# A nanobody against Vibrio N-acetylmuramic acid 6-phosphate etherase

The surface this binder covers is a patch of helices and adjoining loops on N-acetylmuramic acid 6-phosphate etherase from Vibrio. The target sequence may represent just one domain of the enzyme, and the binder is a 124-residue nanobody (VHH). All structures and binding effects described here are computed, and none is measured.

Target sequence: MANDALLSALSHIVSKEQELNDLEQHFQSPKPHHKAENEQEKLKKRAVRIVMQATDCDTQTAQSLLQECGYSAKVAILMLLTGVDADLAKEKLSESDGVLHKVIKDQ

Starting nanobody: QVQLVESGGGLVQAGDSLTLSCAASGRPSRSSPTGWFRQHPGKEREFVASIIALTGFTYYADSVKGRFTISRDDVKNMVYLQMNSLKPEDTAVYYCAAEAPGPHYYSEKYYDYWGQGTQVTVSS

Predicted complex (target, then binder):
Amino acid sequence: MANDALLSALSHIVSKEQELNDLEQHFQSPKPHHKAENEQEKLKKRAVRIVMQATDCDTQTAQSLLQECGYSAKVAILMLLTGVDADLAKEKLSESDGVLHKVIKDQ
Amino acid sequence: QVQLVESGGGLVQAGDSLTLSCAASGRPSRSSPTGWFRQHPGKEREFVASIIALTGFTYYADSVKGRFTISRDDVKNMVYLQMNSLKPEDTAVYYCAAEAPGPHYYSEKYYDYWGQGTQVTVSS
């Protein structure tokens, strides 16, 4: 039961790996000018969608945790699935070279 | 909308074991912690244990770690608290709670739904 649910969550995360990487790189880069602000809002909505899909949480929860962690979808997903706070989630993610499913599998 | 009902409390002697059950009508989010809290006479509620259904990860207060085990049954929509090696200090009203965000599993103010509680009394 727990292994099947965890495997399902990991499979979903792997299938979204490229989109997660793209969002991570975007939100950790400097933001240039006002046209990027419109793209920023679209990307925030995509981040909310991915967090909801990976964790089956509601929109308000996804938005709140994304704001708490600087809109890193990987960090928010890790916080939701493992219960660790943003700082510890970032540390664990860094130790796995940014590979979210490895962090979740090792938990 | 979730409704929670605890059962299984009672009077036991120190060293005994007891299992509490929490039945949910409605379906709590599988990524949200479901947990147990307890309230000692004259004190504020304190965290006991929580579980995240989607991953099976569990968390325990230091005072119960190694003695208590939280578990769940997704099909029956039930959460259990197995309490072993009970001590008089475990005497409290035990509450089931649901729908906190993941990192706030230990904080009662973030849980949206609560049961009415079940009394556990451990005599020396």

Residues are numbered sequentially along each chain, without an antibody numbering scheme. In the starting model, the binder's CDR1 meets target T55 and D56, CDR2 lies over target L81, T82, G83 and Q107, and CDR3 reaches target T61, L65, M79 and G83. Every substitution is in the binder, and each variant is built on and compared with the template, meaning the best design so far.

## R30I and L54I

The variant carrying R30I and L54I is predicted to bind better than the starting design. In CDR1, R30 only grazes target A5, whereas I30 rests against target D56. In CDR2, L54 touches target L81, and I54 extends that contact to A5 and L6. Binder P103 also picks up target L80.

A compact hydrocarbon side chain plausibly suits the nonpolar patch formed by A5, L6 and L81, although the gain cannot be assigned to either substitution alone. Both are carried forward in the new template.

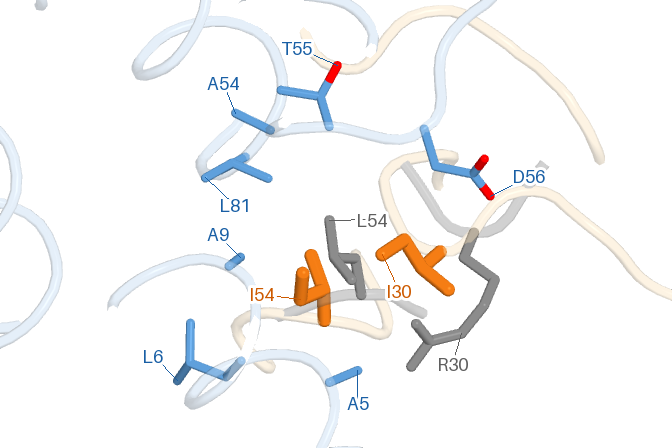
R30I and L54I near target A5, L6, D56 and L81, with old side chains in gray, new ones in orange and target residues in blue. Each close-up shows one of several predicted models, with close polar atoms joined by dashes; the description keeps to bonds found in a majority of the models.

## P101L

Per the model, P101L impairs recognition of the target. The CDR3 proline sits against target T61, which leucine hardly reaches despite its greater length. CDR1 also suffers: binder S29 loses its hydrogen bond to the backbone of target D56, and S31 loses both its hydrogen bond and its packing with target T55. Proline restricts the backbone, so it may hold CDR3 in a shape that lets both loops engage at once. The template keeps P101.

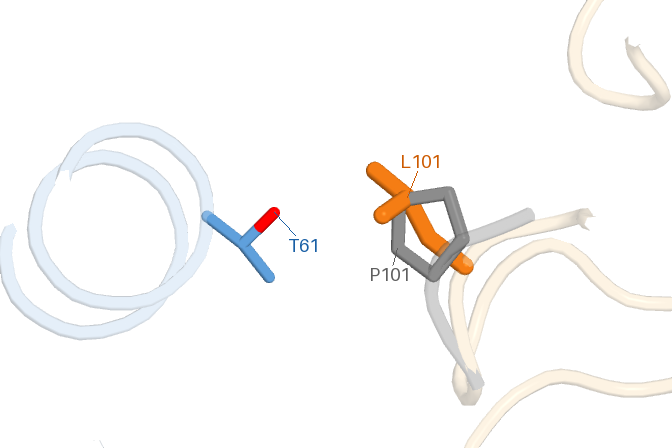
P101L beside target T61.

## I54H

The predicted effect of I54H on binding is a large reduction. The template's isoleucine nestles among target A5, L6 and L81, but the histidine variant cannot be placed reliably on the target. A flat, polar imidazole probably matches these aliphatic side chains poorly, since they offer its nitrogens no hydrogen-bond partner. I54 stays.

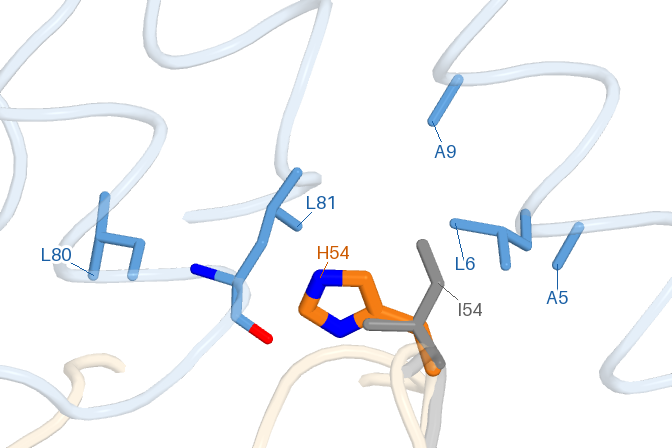
I54H near target A5, L6 and L81, with the variant laid onto the template's pose.

## S29M and Y59L

Together, S29M and Y59L strongly disfavor binding in the prediction. In the template, S29 of CDR1 hydrogen-bonds to the backbone of target D56, while Y59 of CDR2 hydrogen-bonds to the backbone of target T82 and lies against T82 and G83. The variant has no dependable binding geometry. Neither replacement has a hydroxyl, so the loss of polar anchors in both loops is a reasonable explanation, though their shares are unknown. Neither substitution is kept.

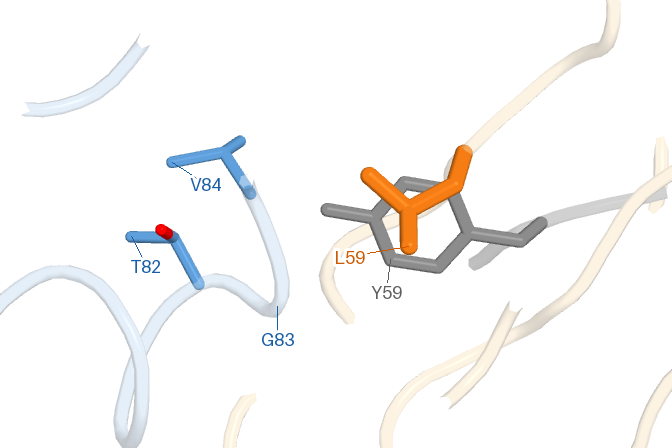
Y59L beside target T82, G83 and V84.

## P103V

Computationally, the binder carrying P103V binds unfavorably compared with the template. P103 in CDR3 fits against target L65, M79 and L80, and with valine there the model finds no convincing arrangement of the complex. Valine is also small and nonpolar, which suggests that the shape or backbone restraint of the proline ring matters beyond its hydrophobicity. P103 is retained.

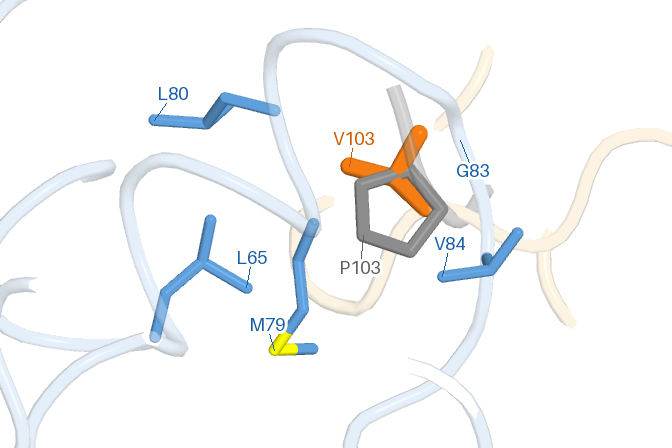
P103V near target L65, M79 and L80.

## I30L and G102Y

Set against the template, the variant with I30L and G102Y is predicted to be the inferior binder. L30 gives up the contact that I30 makes with target D56. In CDR3, G102 only skims target M79, L80 and G83, whereas Y102 leans on L65, and the binder shifts position.

New interactions appear: binder Y59 hydrogen-bonds to target Q107, H104 meets target D85, and Y105 forms a backbone-to-backbone hydrogen bond with target G83. However, S29 and S31 lose their hold on target D56 and T55. The bulky tyrosine may displace the binder at the expense of CDR1, but I30L could contribute too. The template is unchanged.

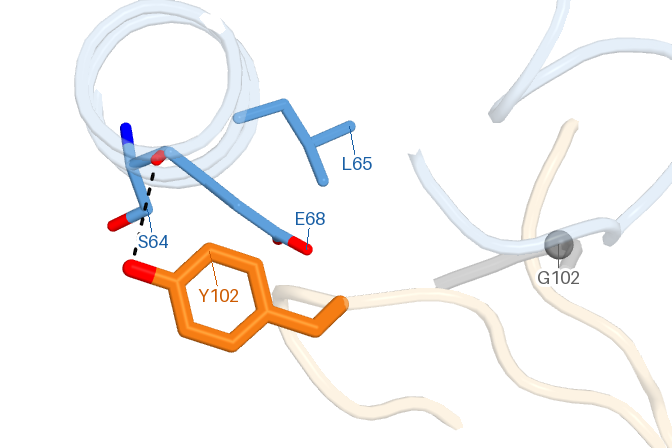
G102Y near target S64, L65 and E68, with the previous binder laid onto the new pose.

## S29R and Y105R

The variant combining S29R and Y105R is judged by the model to bind worse than the template. R29 makes no lasting contact, forfeiting the serine's hydrogen bond to the backbone of target D56. In CDR3, Y105 now only brushes target G83, while R105 forms a salt bridge with target E68.

Packing is also lost between binder S31 and target T55, P101 and target T61, and P103 and target L80. A salt bridge, which must compete with water, apparently does not repay that looser fit. Both substitutions are dropped.

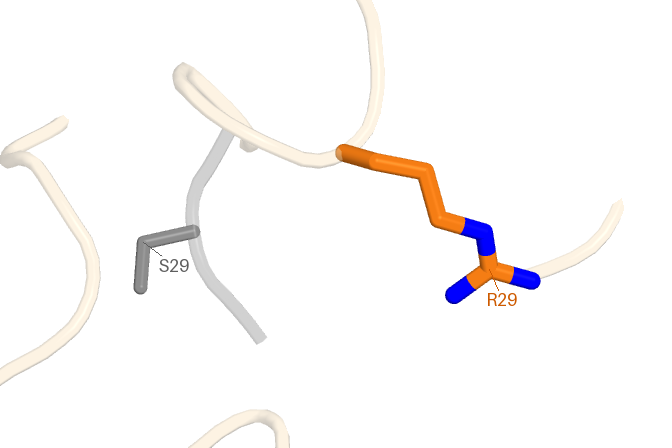
S29R with the previous binder laid onto the new pose and no target residue close enough to be drawn.

## S31D and Y59N

Per the model, S31D with Y59N severely impairs recognition of the target. In the template, S31 touches target T55 and hydrogen-bonds to its backbone, and Y59 does the same at T82 while also covering G83. No trustworthy complex emerges for the variant. Aspartate cannot normally donate a hydrogen bond and would bring negative charge near target D56, while asparagine lacks tyrosine's reach and ring. Either change could be responsible, and neither is kept.

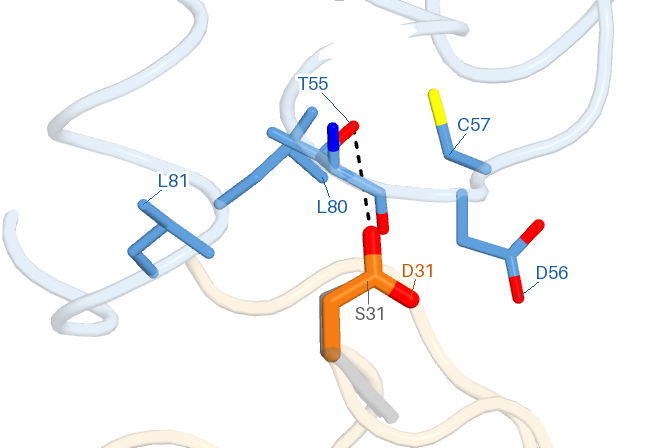
S31D near target T55, D56 and C57.

## F57I

Judged against the template, the computed effect of F57I on binding is an improvement. Phenylalanine and isoleucine at this CDR2 position both contact target T82 and Q107, so the contacts do not explain the gain. The smaller, β-branched side chain may simply fit this space more comfortably than a ring. F57I joins R30I and L54I in the template.

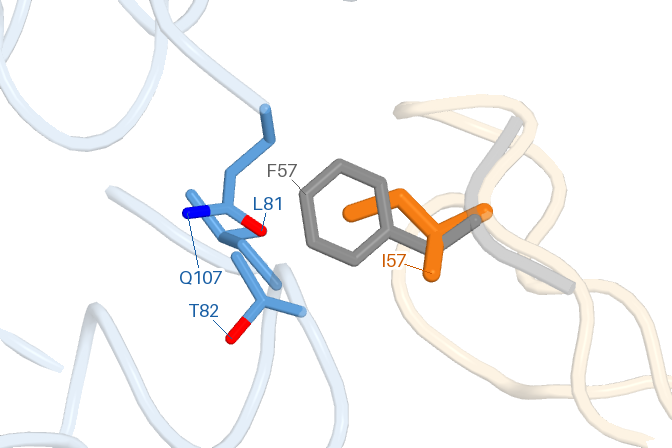
F57I beside target L81, T82 and Q107.

## I54L and I57L

The CDR2 pair I54L and I57L is predicted to disfavor binding strongly. The leucines keep the partners of the isoleucines: target A5, L6 and L81 for position 54, and T82 and Q107 for position 57. Elsewhere, binder Y59 comes away from target G83, and P103 from target L80.

Leucine and isoleucine are isomers that branch at different carbons, so this result points to shape, which may affect how the neighboring residues sit. It also shows that touching A5 and L6 is not enough by itself. Both isoleucines stay.

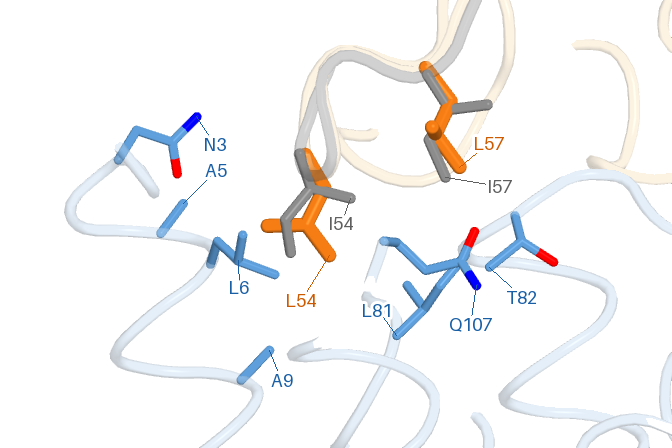
I54L and I57L near target A5, L6, L81, T82 and Q107.

## P103V on the template containing I57

Computationally, P103V in this background binds very unfavorably compared with the template. This time the complex can be modelled, and it shows valine keeping target L65 but losing the proline's contacts with M79 and L80. That supports the inference that the ring fits this nonpolar surface in a way valine cannot copy. P103 again stays.

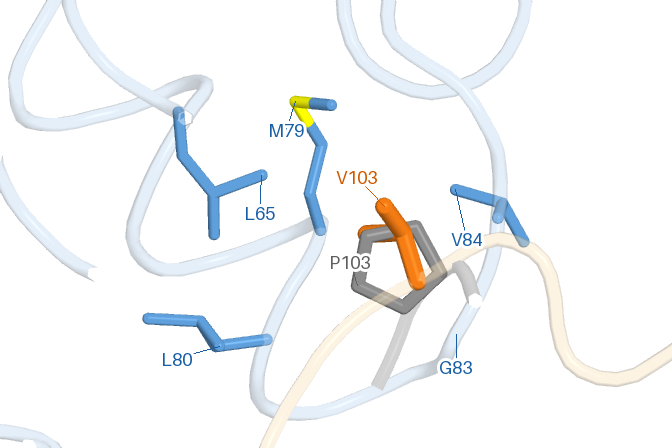
P103V beside target L65, M79 and L80.

## K109D

When the K109D variant is set against the template, its predicted binding is essentially indistinguishable. Neither lysine nor aspartate at this CDR3 position makes a persistent contact with the target, which probably explains why reversing the charge matters so little. The template keeps K109.

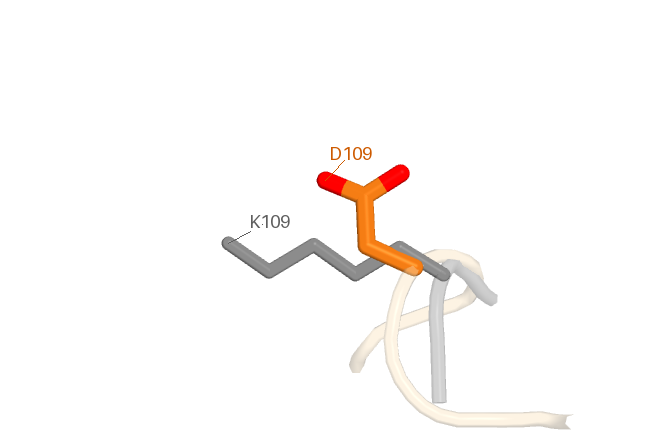
K109D, with no target residue close enough to be drawn.

## I54M and T55M

The variant carrying I54M and T55M is predicted to bind far worse than the template. M54 keeps target L6 and L81 but trades A5 for A9. Binder T55, also in CDR2, touches target L81 and hydrogen-bonds to its backbone. M55 loses that bond while reaching target L6, L81, I104 and Q107.

The wider nonpolar coverage does not pay off, perhaps because it costs a hydrogen bond and requires ordering two flexible side chains. Neither methionine is carried forward.

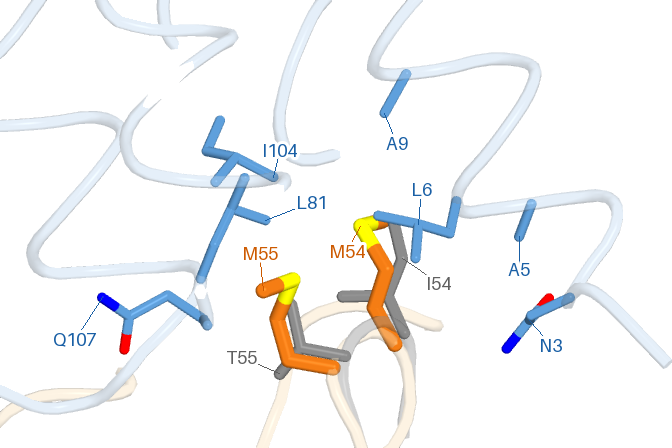
I54M and T55M near target A5, L6, A9, L81, I104 and Q107.

## T55S and I57L

Per the model, T55S with I57L greatly impairs recognition of the target. Binder S55 preserves the hydrogen bond to the backbone of target L81 but, lacking threonine's methyl group, no longer packs against that residue. L57 retains target T82 and loses Q107. Binder I52, Y59 and P103 also part from target L81, G83 and L80, respectively.

Both variants containing I57L fare badly and loosen Y59 and P103, which casts suspicion on that leucine without isolating its effect. The template stands.

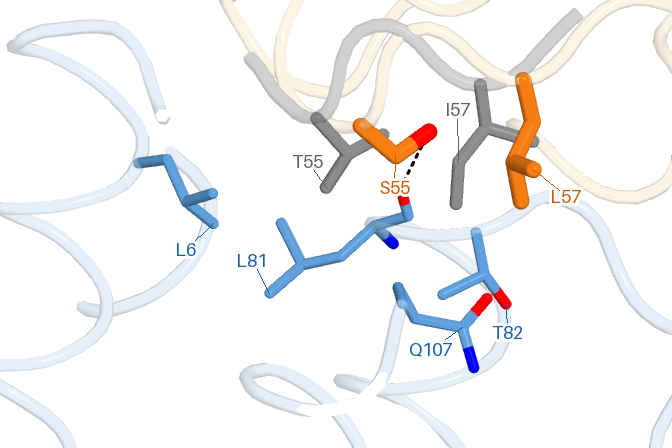
T55S and I57L near target L6, L81, T82 and Q107.

## I57K and Y105L

The modelled effect of I57K with Y105L is a large reduction in binding. In the template, I57 lies against target T82 and Q107, and Y105 has only a glancing contact with G83. The variant's position on the target is unresolved. A long, charged lysine in place of a closely fitted isoleucine seems the likelier cause, although Y105 could also help shape CDR3. Both substitutions are discarded.

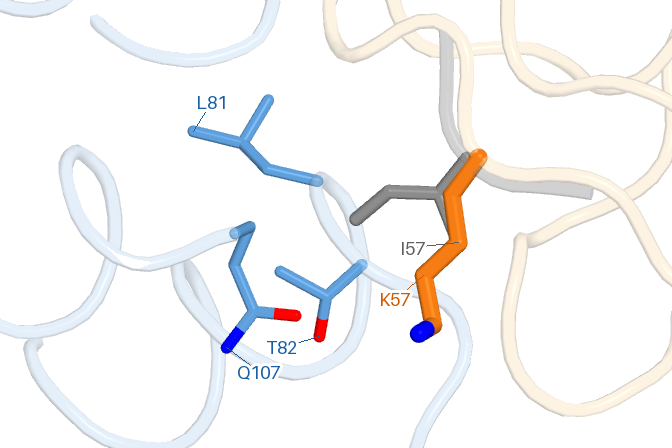
I57K beside target L81, T82 and Q107.

## I52N and P103K

I52N in CDR2 and P103K in CDR3 together weigh heavily against binding in the prediction. I52 normally covers target L81 and T82, and P103 covers L65, M79 and L80, but the variant yields no credible docking arrangement. An amide and a charged amine would be costly to bury against these largely nonpolar surfaces, so both changes may contribute. Neither is retained.

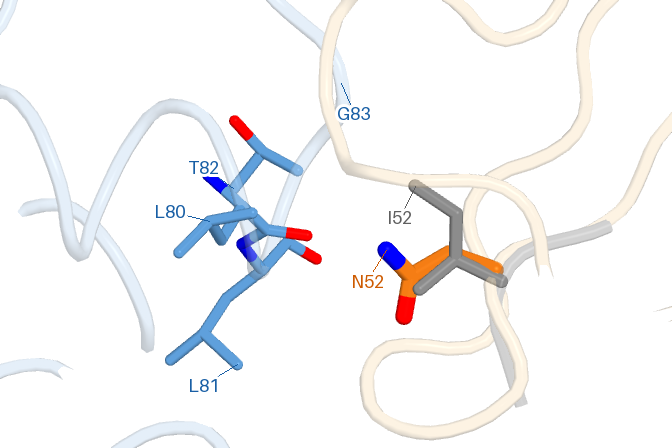
I52N near target L80, L81, T82 and G83, with the variant laid onto the template's pose.

## P28T and G102S

Computationally, the binder carrying P28T and G102S binds favorably compared with the template. In CDR1, P28 has no stable contact, while T28 lightly touches target D56, and nearby I30 gains a backbone hydrogen bond to D56. In CDR3, S102 turns the glycine's marginal contacts into packing against target L80 and a hydrogen bond to its backbone, although P103 loses L80.

Serine may be small enough to add a bond without the displacement seen in the tyrosine variant, and removing P28 may let CDR1 settle closer. Their contributions are not separated, and both are carried forward.

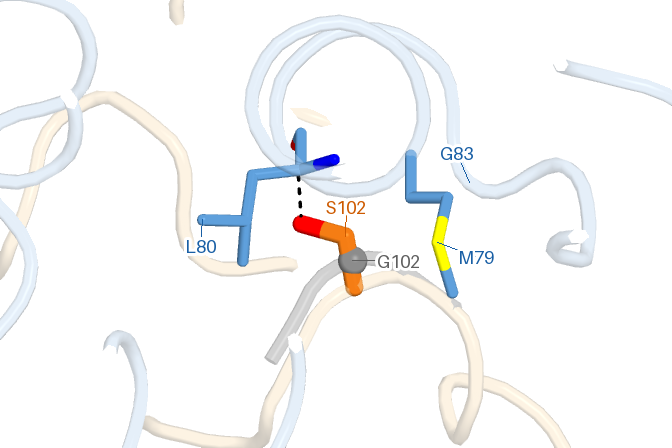
G102S beside target M79, L80 and G83.

## The resulting design

The best design overall carries P28T, R30I, L54I, F57I and G102S. It is predicted to bind far better than the starting nanobody, with moderate confidence in the modelled interface. That interface also includes framework residue D74, which touches target A2 and hydrogen-bonds to its backbone.

Final sequence: QVQLVESGGGLVQAGDSLTLSCAASGRTSISSPTGWFRQHPGKEREFVASIIAITGITYYADSVKGRFTISRDDVKNMVYLQMNSLKPEDTAVYYCAAEAPSPHYYSEKYYDYWGQGTQVTVSS

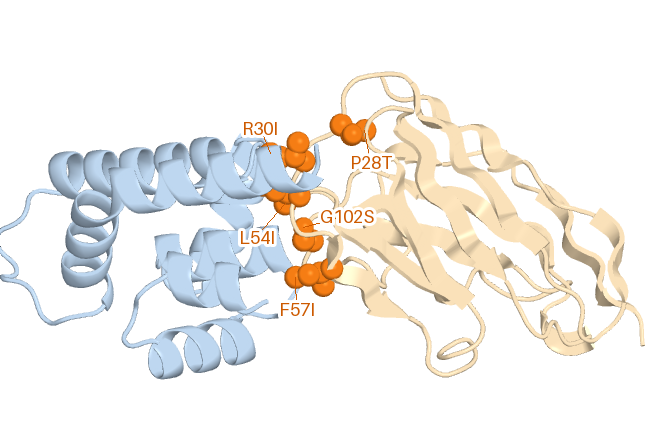
The whole final complex, with the target in pale blue, the binder in pale orange and the side chains that differ from the start as orange spheres.

## What this target wants from a binder

The predictions favor compact nonpolar side chains combined with hydrogen bonds to the target's backbone, centered on target L80 to G83. In CDR2 they favor isoleucine at 52, 54 and 57, covering target A5, L6, L81, T82 and Q107. In CDR3 they favor proline at 101 and 103, against target T61, L65 and M79. Single substitutions directly support the choices at 54, 57, 101 and 103, while the evidence for the other interface positions comes from paired changes.

The favored polar anchors are hydroxyl-bearing residues. Binder S29 and S31 bond to the backbone of target D56 and T55, helped by I30 at D56, and binder T55, Y59 and S102 bond to the backbone of target L81, T82 and L80, respectively.

The predictions argue against polar or charged side chains at the nonpolar positions, against replacing either of those CDR3 prolines, and against assuming that leucine or methionine can stand in for isoleucine. Longer side chains that reach new partners are not favored here when they come at the cost of the existing backbone hydrogen bonds.